A tryptophan, the only one in the target, sat between two glutamates on the helical face where this nanobody was modelled. The target was a DUF3349 domain-containing protein from Parazoarcus communis, possibly just one domain of it. All structures and effects on binding here were computed, with each verdict resting on a model's assessment of the interface and none on measurement.

Target sequence: MQMGVEPYTAEPARAVSALLHLLSRFPARQSPAIAQAIVAHLRLVGDDPQIAGCIRESAADLVAEWEAYAVLSELEASGNSTRCC

Starting nanobody (VHH): QVQLQESGGGLVQPGGSLRLSCAASGSFSRILAMGWYRQDPGKGRELVALILSSGITNYAGSVKGRFTISRDNAKNTVYLEMSSLKPEDTAVYYCNALIKLAPFRKESFWGQGTQVTVSS

Structure prediction before any mutation:
Amino acid sequence: MQMGVEPYTAEPARAVSALLHLLSRFPARQSPAIAQAIVAHLRLVGDDPQIAGCIRESAADLVAEWEAYAVLSELEASGNSTRCC
Amino acid sequence: QVQLQESGGGLVQPGGSLRLSCAASGSFSRILAMGWYRQDPGKGRELVALILSSGITNYAGSVKGRFTISRDNAKNTVYLEMSSLKPEDTAVYYCNALIKLAPFRKESFWGQGTQVTVSS
Repeated sequence: MQMGVEPYTAEPARAVSALLHLLSRFPARQSPAIAQAIVAHLRLVGDDPQIAGCIRESAADLVAEWEAYAVLSELEASGNSTRCC
Repeated sequence: QVQLQESGGGLVQPGGSLRLSCAASGSFSRILAMGWYRQDPGKGRELVALILSSGITNYAGSVKGRFTISRDNAKNTVYLEMSSLKPEDTAVYYCNALIKLAPFRKESFWGQGTQVTVSS
């Protein structure tokens, strides 16, 4: 019986919890750092075989979408942010 | 199997406006993201604007505040509303779509390109 002890499920559940929080914050604060965190957590969810296949499929779709968003935000940050004017 | 058809380019004076359209057709499950790239002669393509399936958008800094990307899901069509156009916006504009063909299979597709020329 493994009730209350879940080393193999603790990281997936924490990744899903963090992802839900990040997605709820993003509309109010649309930063490159939040977008990158969303991608990272989507990958954790999509790559975890303990997670149901339909969820992993959705995470894979979302990784593809958010990677494009994050790349554009990174280019802007590196090119636009560091100098006066 | 998937085709992107662009339209709306042309010649316009500085300060003018254009609306680009890109319609996706063919056999696919759904569109994950659509965007517009542009390319000067002899250079690589640069991402100009992107819209995700959720409706979230992002823009290159050089066009922010002047260009607006939008989508009509019923028509599988993305639009780029371009205003306050400058000579440096002159380029061939390409529509790009990230399309889900099957579970865990997605591909990127490109339109043929449409010329936008901004000059007096």

Numbering runs sequentially along each chain, without an antibody numbering scheme. Every change was made in the nanobody, on the best design so far, called the current lead.

## Candidate 1: p.Pro103Lys

Pro103, in CDR3, rested against the target's Glu57. With p.Pro103Lys the design ranked better than the start and became the current lead. Lys103 still lay against Glu57, while the binder's Lys106 gained a salt bridge to Asp61 and its Phe104 lost touch with Arg56 and Glu57. Extra positive charge may have suited this acidic patch, but Lys103 formed no salt bridge itself, so the reason was uncertain.

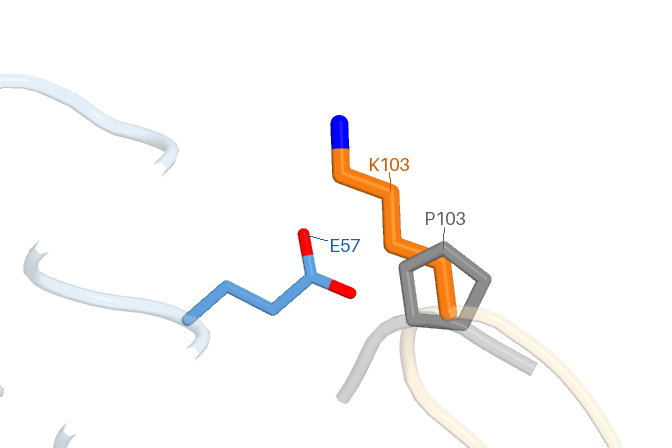
The p.Pro103Lys change beside target Glu57, with the old side chain gray, the new one orange and target residues blue. The close-ups each come from a single predicted structure, whose polar contacts are dashed; the text follows the consensus of the predictions, so the two can differ.

## Candidate 2: p.Leu32Tyr

In CDR1, p.Leu32Tyr replaced a leucine that leaned on the target's Glu65. Computed binding went down, and the change was dropped. The model could not place this variant reliably, leaving no contacts to interpret. The ring may have been too bulky.

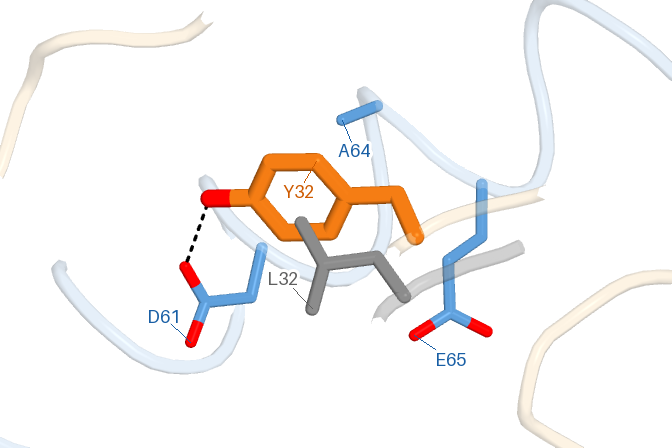
The p.Leu32Tyr change with target Asp61, Ala64 and Glu65.

## Candidate 3: p.Lys100Tyr

Lys100 of CDR3 formed salt bridges with the target's Glu57 and Asp61, and also pressed against Asp61. The p.Lys100Tyr variant was expected to be a far weaker binder and was discarded. No dependable pose emerged. A neutral tyrosine cannot pair with carboxylates as lysine does, which probably accounted for the loss.

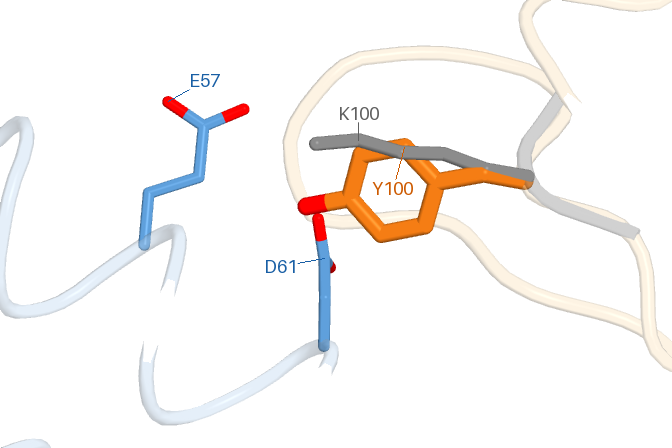
The p.Lys100Tyr variant laid onto the earlier design's pose, with target Glu57 and Asp61.

## Candidate 4: p.Leu32Pro

Next, p.Leu32Pro altered the CDR1 leucine lying against the target's Glu65. It ranked far worse than the current lead, which stayed in place. The binding geometry was uncertain, though proline removes a backbone NH and restricts the chain, so it may have distorted the loop.

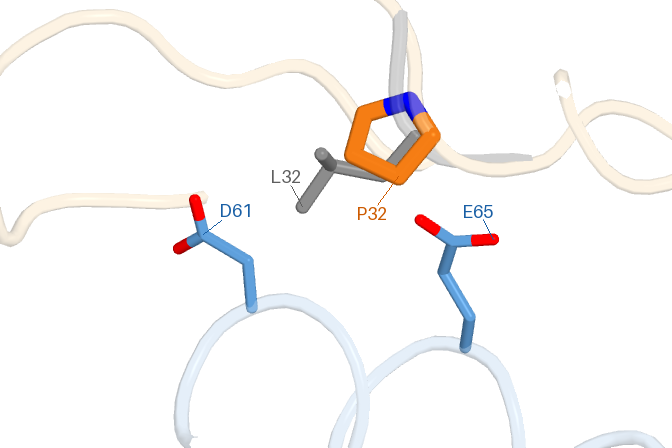
The p.Leu32Pro variant overlaid on the earlier design's pose, with target Asp61 and Glu65.

## Candidate 5: p.Leu32Ile

With p.Leu32Ile, the side chain touching the target's Glu65 became its own isomer. The predicted effect was negative, and leucine was kept. Again there was no trustworthy pose. Isoleucine is similarly hydrophobic but branches closer to the backbone, so the results at this position suggested a need for leucine's particular shape.

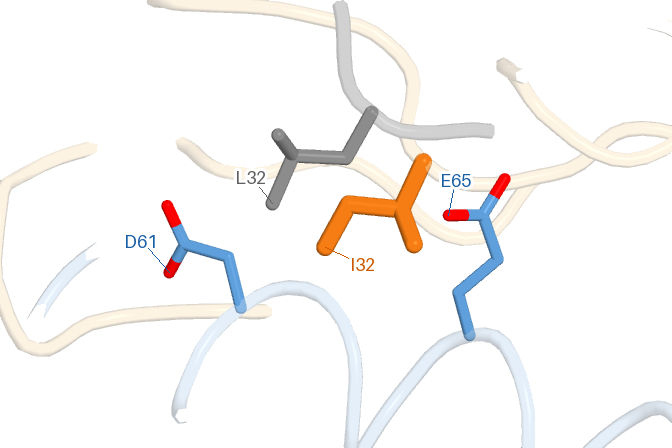
The p.Leu32Ile change near target Asp61 and Glu65.

## Candidate 6: p.Thr57Tyr

The binder's Thr57, in CDR2, only grazed the target's Tyr69. Introducing p.Thr57Tyr gave a poorer predicted binder, which was set aside. The model settled on no convincing arrangement, and the slight original contact did not explain why.

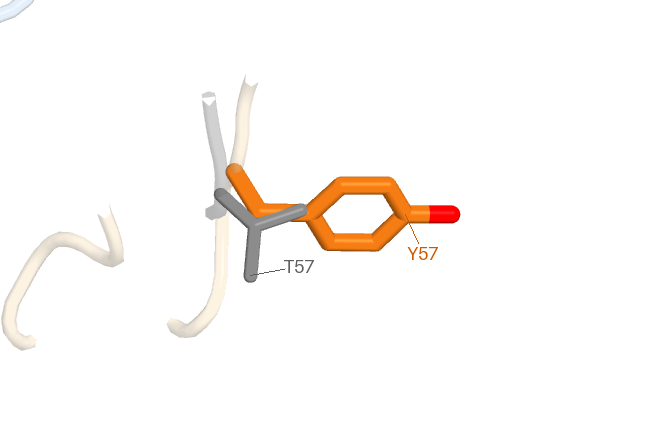
The p.Thr57Tyr change, with no target residue close enough to be drawn.

## Candidate 7: p.Thr57Ala and p.Lys106His

Here p.Thr57Ala trimmed the threonine that skimmed the target's Tyr69, while p.Lys106His replaced a CDR3 lysine that paired with Asp61 and touched Ala64. Computed binding went up, and both changes were carried forward.

Ala57 remained marginal to the interface, while His106 lay against the target's Ala60 and hydrogen bonded to Asp61. The binder's Ala33 gained packing and a backbone hydrogen bond with Glu65, and its Lys100 now pressed on Glu57. The loops may have seated more closely, but neither change was tested alone, so the credit could not be divided.

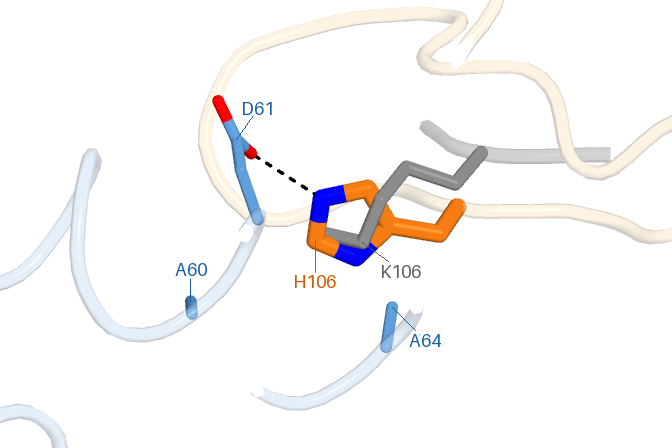
The p.Lys106His change among target Ala60, Asp61 and Ala64.

## Candidate 8: p.Leu52Asn

Leu52 of CDR2 nestled against the target's Glu65, Trp66 and Tyr69. After p.Leu52Asn, the design ranked far worse and went no further. Asn52 barely reached Glu65, the binder's Ala33 lost its hold on that residue, and its Leu50 came off Tyr69. A polar amide was probably a poor substitute for hydrocarbon against aromatic rings.

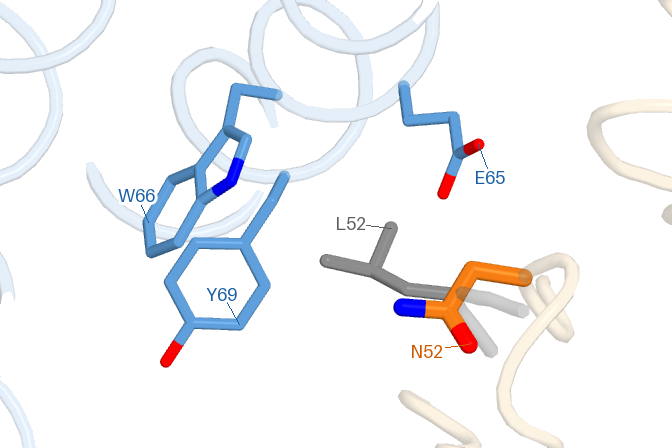
The p.Leu52Asn change facing target Glu65, Trp66 and Tyr69.

## Candidate 9: p.Leu50Phe

Also in CDR2, p.Leu50Phe enlarged a residue that contacted the target's Ala68 and Tyr69. This candidate was expected to be a weaker binder, so the current lead stood. Phe50 kept Ala68 but lost Tyr69. The binder's His106 picked up Ala64, while its Ala33 parted from Glu65. The rigid ring seemed to fit this space less well than leucine.

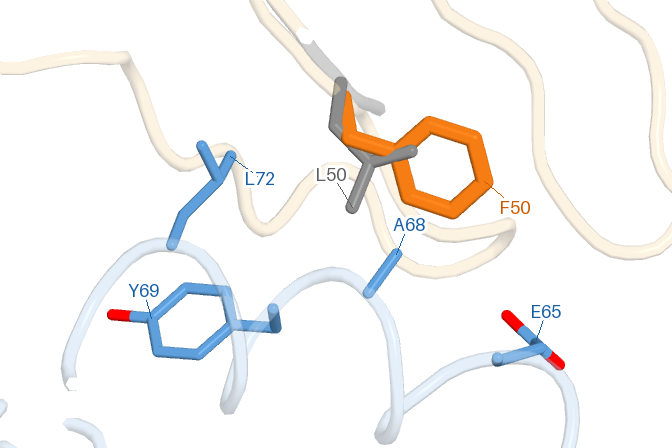
The p.Leu50Phe change with target Glu65, Ala68, Tyr69 and Leu72.

## Candidate 10: p.Leu52Pro

The leucine touching the target's Glu65, Trp66 and Tyr69 was next changed by p.Leu52Pro. The result was a poorer predicted binder and was not kept. The pose shifted, with Pro52 contacting Glu65 and Tyr69 but missing Trp66. The binder's Ala33 and Ser53 lost their backbone hydrogen bonds to Glu65, although His106 gained packing on Asp61. Proline was nonpolar but probably too short and constraining.

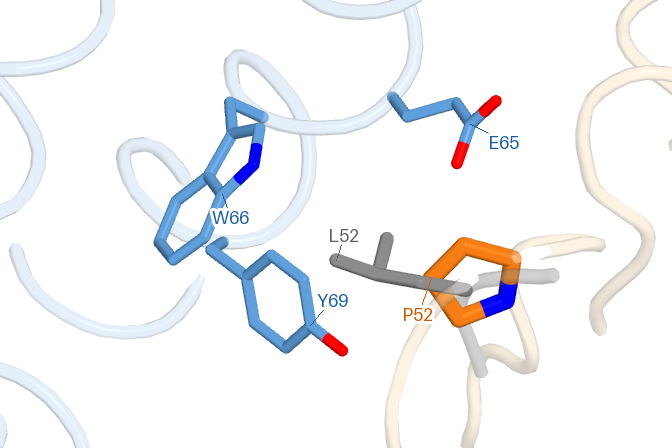
The p.Leu52Pro change beside target Glu65, Trp66 and Tyr69.

## Candidate 11: p.Ala33Tyr

Ala33, in CDR1, touched the target's Glu65 and made a backbone hydrogen bond with it. With p.Ala33Tyr, computed binding went up sharply, giving a new current lead.

Tyr33 gave up the Glu65 contacts and lay across the target's Ala64 and Ala68, while the binder's His106 gained packing on Asp61. Those alanines sat one helical turn apart, and their small side chains probably left a shallow nonpolar surface that a ring could cover far better than a methyl group.

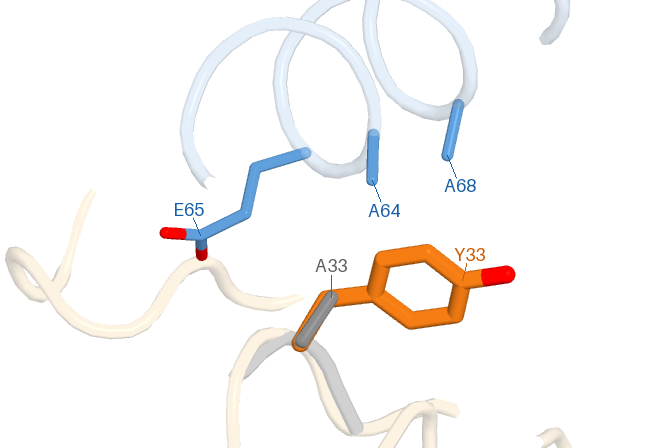
The p.Ala33Tyr change next to target Ala64, Glu65 and Ala68.

## Candidate 12: p.Asn58Met

Asn58 of CDR2 hydrogen bonded to the target's Ser73 and the backbone of Tyr69, and rested on Tyr69 and Leu72. The p.Asn58Met design was a better predicted binder and took over as the current lead.

Met58 lost those hydrogen bonds but stretched along Tyr69, Leu72, Ser73 and Glu76. The binder's framework residues Tyr37 and Trp110 gained contact with Cys84 in the target's tail, while Tyr33 left Ala64 and His106 stopped packing on Asp61. Flexible nonpolar coverage was apparently worth more here than hydrogen bonds, for which water competes.

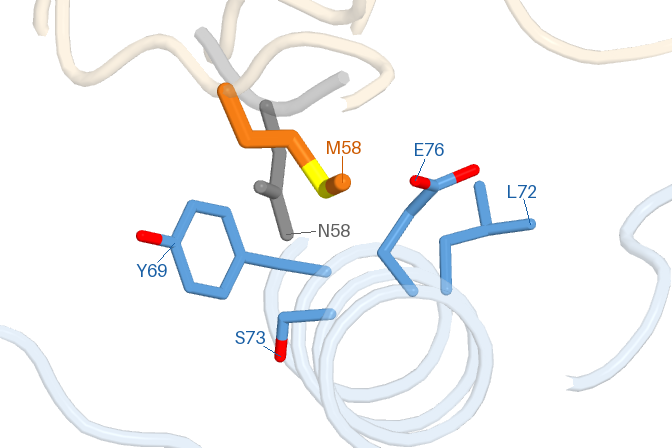
The p.Asn58Met change along target Tyr69, Leu72, Ser73 and Glu76.

## Candidate 13: p.Leu52Asn

Now with Tyr33 and Met58 in the binder, p.Leu52Asn again replaced the leucine contacting the target's Glu65, Trp66 and Tyr69. The predicted effect was strongly negative, and Leu52 stayed. Asn52 packed against Tyr69, and both it and the binder's Ile56 made backbone hydrogen bonds with that residue. However, position 52 lost Glu65 and Trp66, and framework Lys43 and Glu46 came off the target's Arg83. The new polar contacts apparently could not replace leucine's fit.

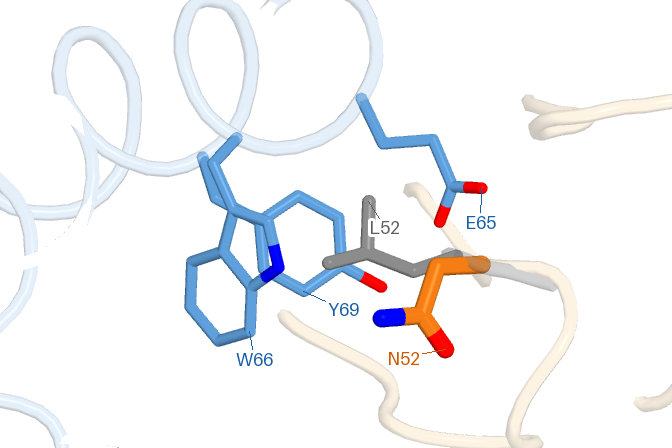
The p.Leu52Asn change in this background, with target Glu65, Trp66 and Tyr69.

## Candidate 14: p.Lys103Pro

The reversion p.Lys103Pro restored the original CDR3 residue where lysine lay against the target's Glu57. It ranked about the same, and the current lead kept its lysine. Pro103 touched Glu57 just as Lys103 had. Whatever helped in candidate 1, this charge seemed dispensable in the later background.

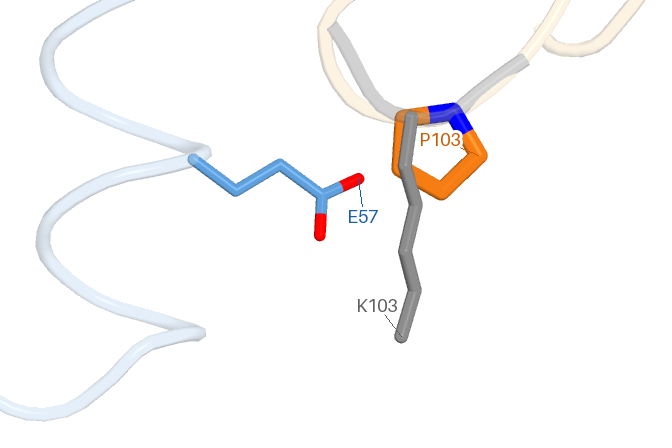
The p.Lys103Pro change beside target Glu57.

## Candidate 15: p.Leu52Tyr

With p.Leu52Tyr, an aromatic ring replaced the leucine set against the target's Glu65, Trp66 and Tyr69. Computed binding went down steeply, and the change was rejected. In a shifted pose, Tyr52 hydrogen bonded to the backbones of Glu65 and Tyr69 but missed Trp66. The binder's Leu50 gained Leu72, while its Tyr37 and Lys43 lost the target's tail. Every replacement for Leu52 had given up Trp66, pointing to a site that needed a nonpolar side chain of leucine's size.

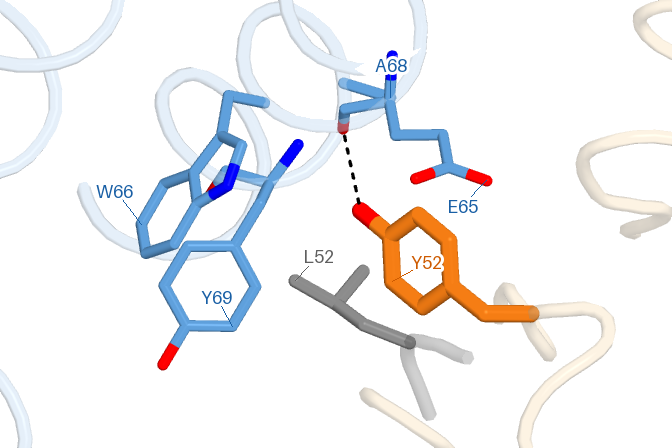
The p.Leu52Tyr change with target Glu65, Trp66, Ala68 and Tyr69.

## Candidate 16: p.Met58Asn and p.Lys103Pro

This candidate combined p.Met58Asn, at the residue spanning the target's Tyr69, Leu72, Ser73 and Glu76, with p.Lys103Pro, at the one touching Glu57. It ranked worse, and neither reversion was adopted.

Asn58 recovered its hydrogen bonds but did not reach Glu76, and Pro103 kept Glu57. Among other shifts, the binder's Leu47 and Trp110 lost packing on Thr82 and Cys84, respectively. Since p.Lys103Pro alone had been neutral, losing methionine was the likely cause.

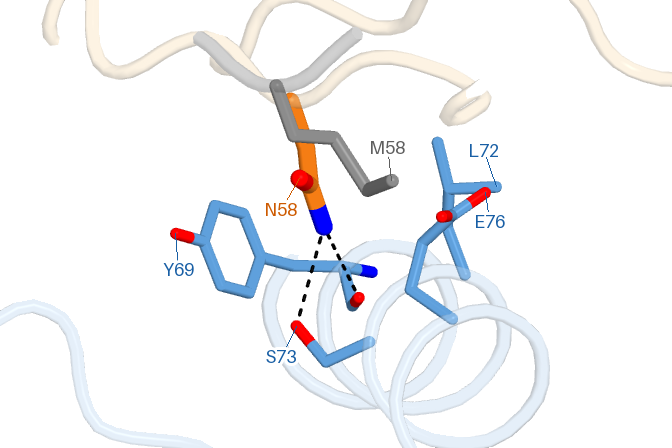
The p.Met58Asn change with target Tyr69, Leu72, Ser73 and Glu76.

## Candidate 17: p.Ser53Lys

Ser53 of CDR2 held the target's Glu65 through both backbone and side-chain hydrogen bonds. The p.Ser53Lys variant was expected to be a much weaker binder and was abandoned. Lys53 hardly met Glu65, and framework Lys43 and Gly44 lost their contacts with the target's Arg83. Despite its complementary charge, lysine was probably too long to reproduce serine's close geometry.

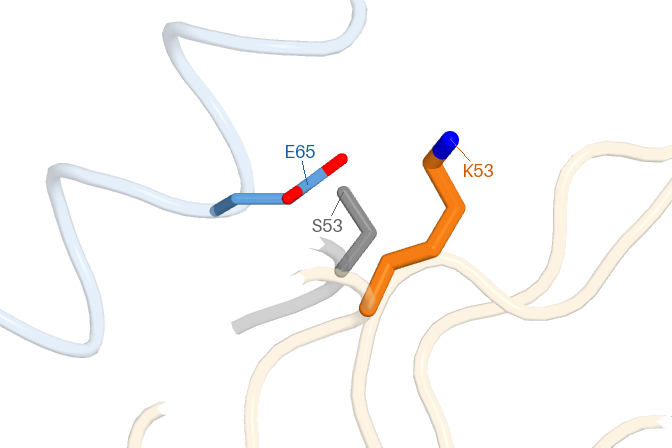
The p.Ser53Lys change near target Glu65.

## Candidate 18: p.Leu50Val

In CDR2, p.Leu50Val shortened a leucine that now rested on the target's Tyr69. The predicted effect was heavily negative, so leucine remained. Val50 touched Leu72 instead, and the binder's Lys43 and Leu47 lost interactions with Arg83 and Thr82, respectively. Both the larger phenylalanine and the smaller valine had lost Tyr69, suggesting a narrow size preference.

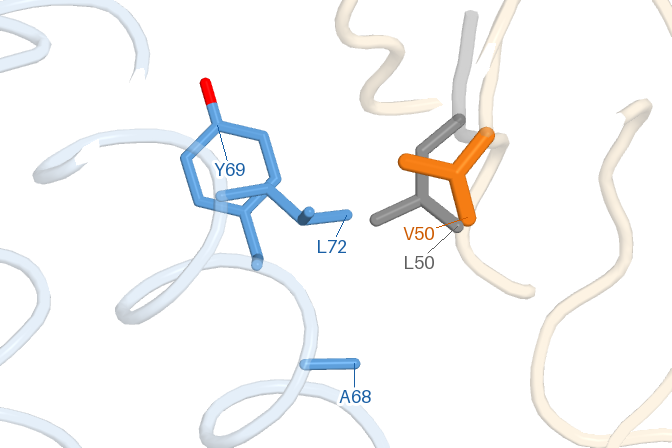
The p.Leu50Val change among target Ala68, Tyr69 and Leu72.

## Candidate 19: p.Phe104Glu

Phe104, in CDR3, lay against the target's Arg56, Glu57 and Ala60. After p.Phe104Glu, computed binding was essentially unchanged, and the current lead was retained. Glu104 made no persistent target contact, while the binder's His106 gained packing on Asp61. The ring apparently contributed less than its contacts implied.

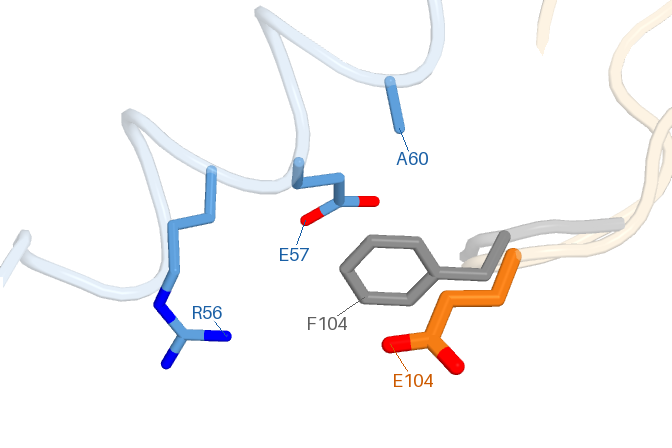
The p.Phe104Glu change with target Arg56, Glu57 and Ala60.

## The final design

The best design overall was candidate 12, carrying p.Ala33Tyr, p.Thr57Ala, p.Asn58Met, p.Pro103Lys and p.Lys106His. It ranked far better than the start, and its interface was predicted with confidence.

Final nanobody: QVQLQESGGGLVQPGGSLRLSCAASGSFSRILYMGWYRQDPGKGRELVALILSSGIAMYAGSVKGRFTISRDNAKNTVYLEMSSLKPEDTAVYYCNALIKLAKFRHESFWGQGTQVTVSS

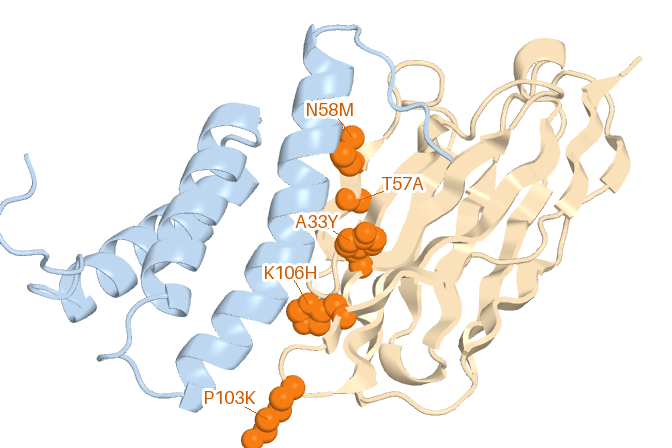
The whole final complex, with the target pale blue, the binder pale orange and side chains differing from the start as orange spheres.

## What the predictions favored

The predictions favored well-fitted nonpolar side chains along the target's helical face. That meant leucine at binder position 52 against Trp66 and Tyr69, leucine at 50 against Tyr69, tyrosine at 33 over Ala68, and methionine at 58 reaching from Tyr69 to Glu76. The binder's Ile56 and its framework contacts with the target's tail, Thr82 to Cys85, added to the modelled interface but were not tested directly.

On the target's acidic side, they favored the binder's Lys100 pairing with Glu57 and Asp61, a small hydrogen-bonding serine at 53 for Glu65, and Leu32 beside it. His106 bonded to Asp61, though its separate value was unknown, and positions 103 and 104 looked tolerant.

The changes to avoid, by these predictions, were resizing or reshaping the binder's leucines at 32, 50 and 52, trading nonpolar packing for hydrogen bonds at 52 or 58, replacing Lys100 with a neutral ring, and putting a long side chain at 53 or a bulky one at 57.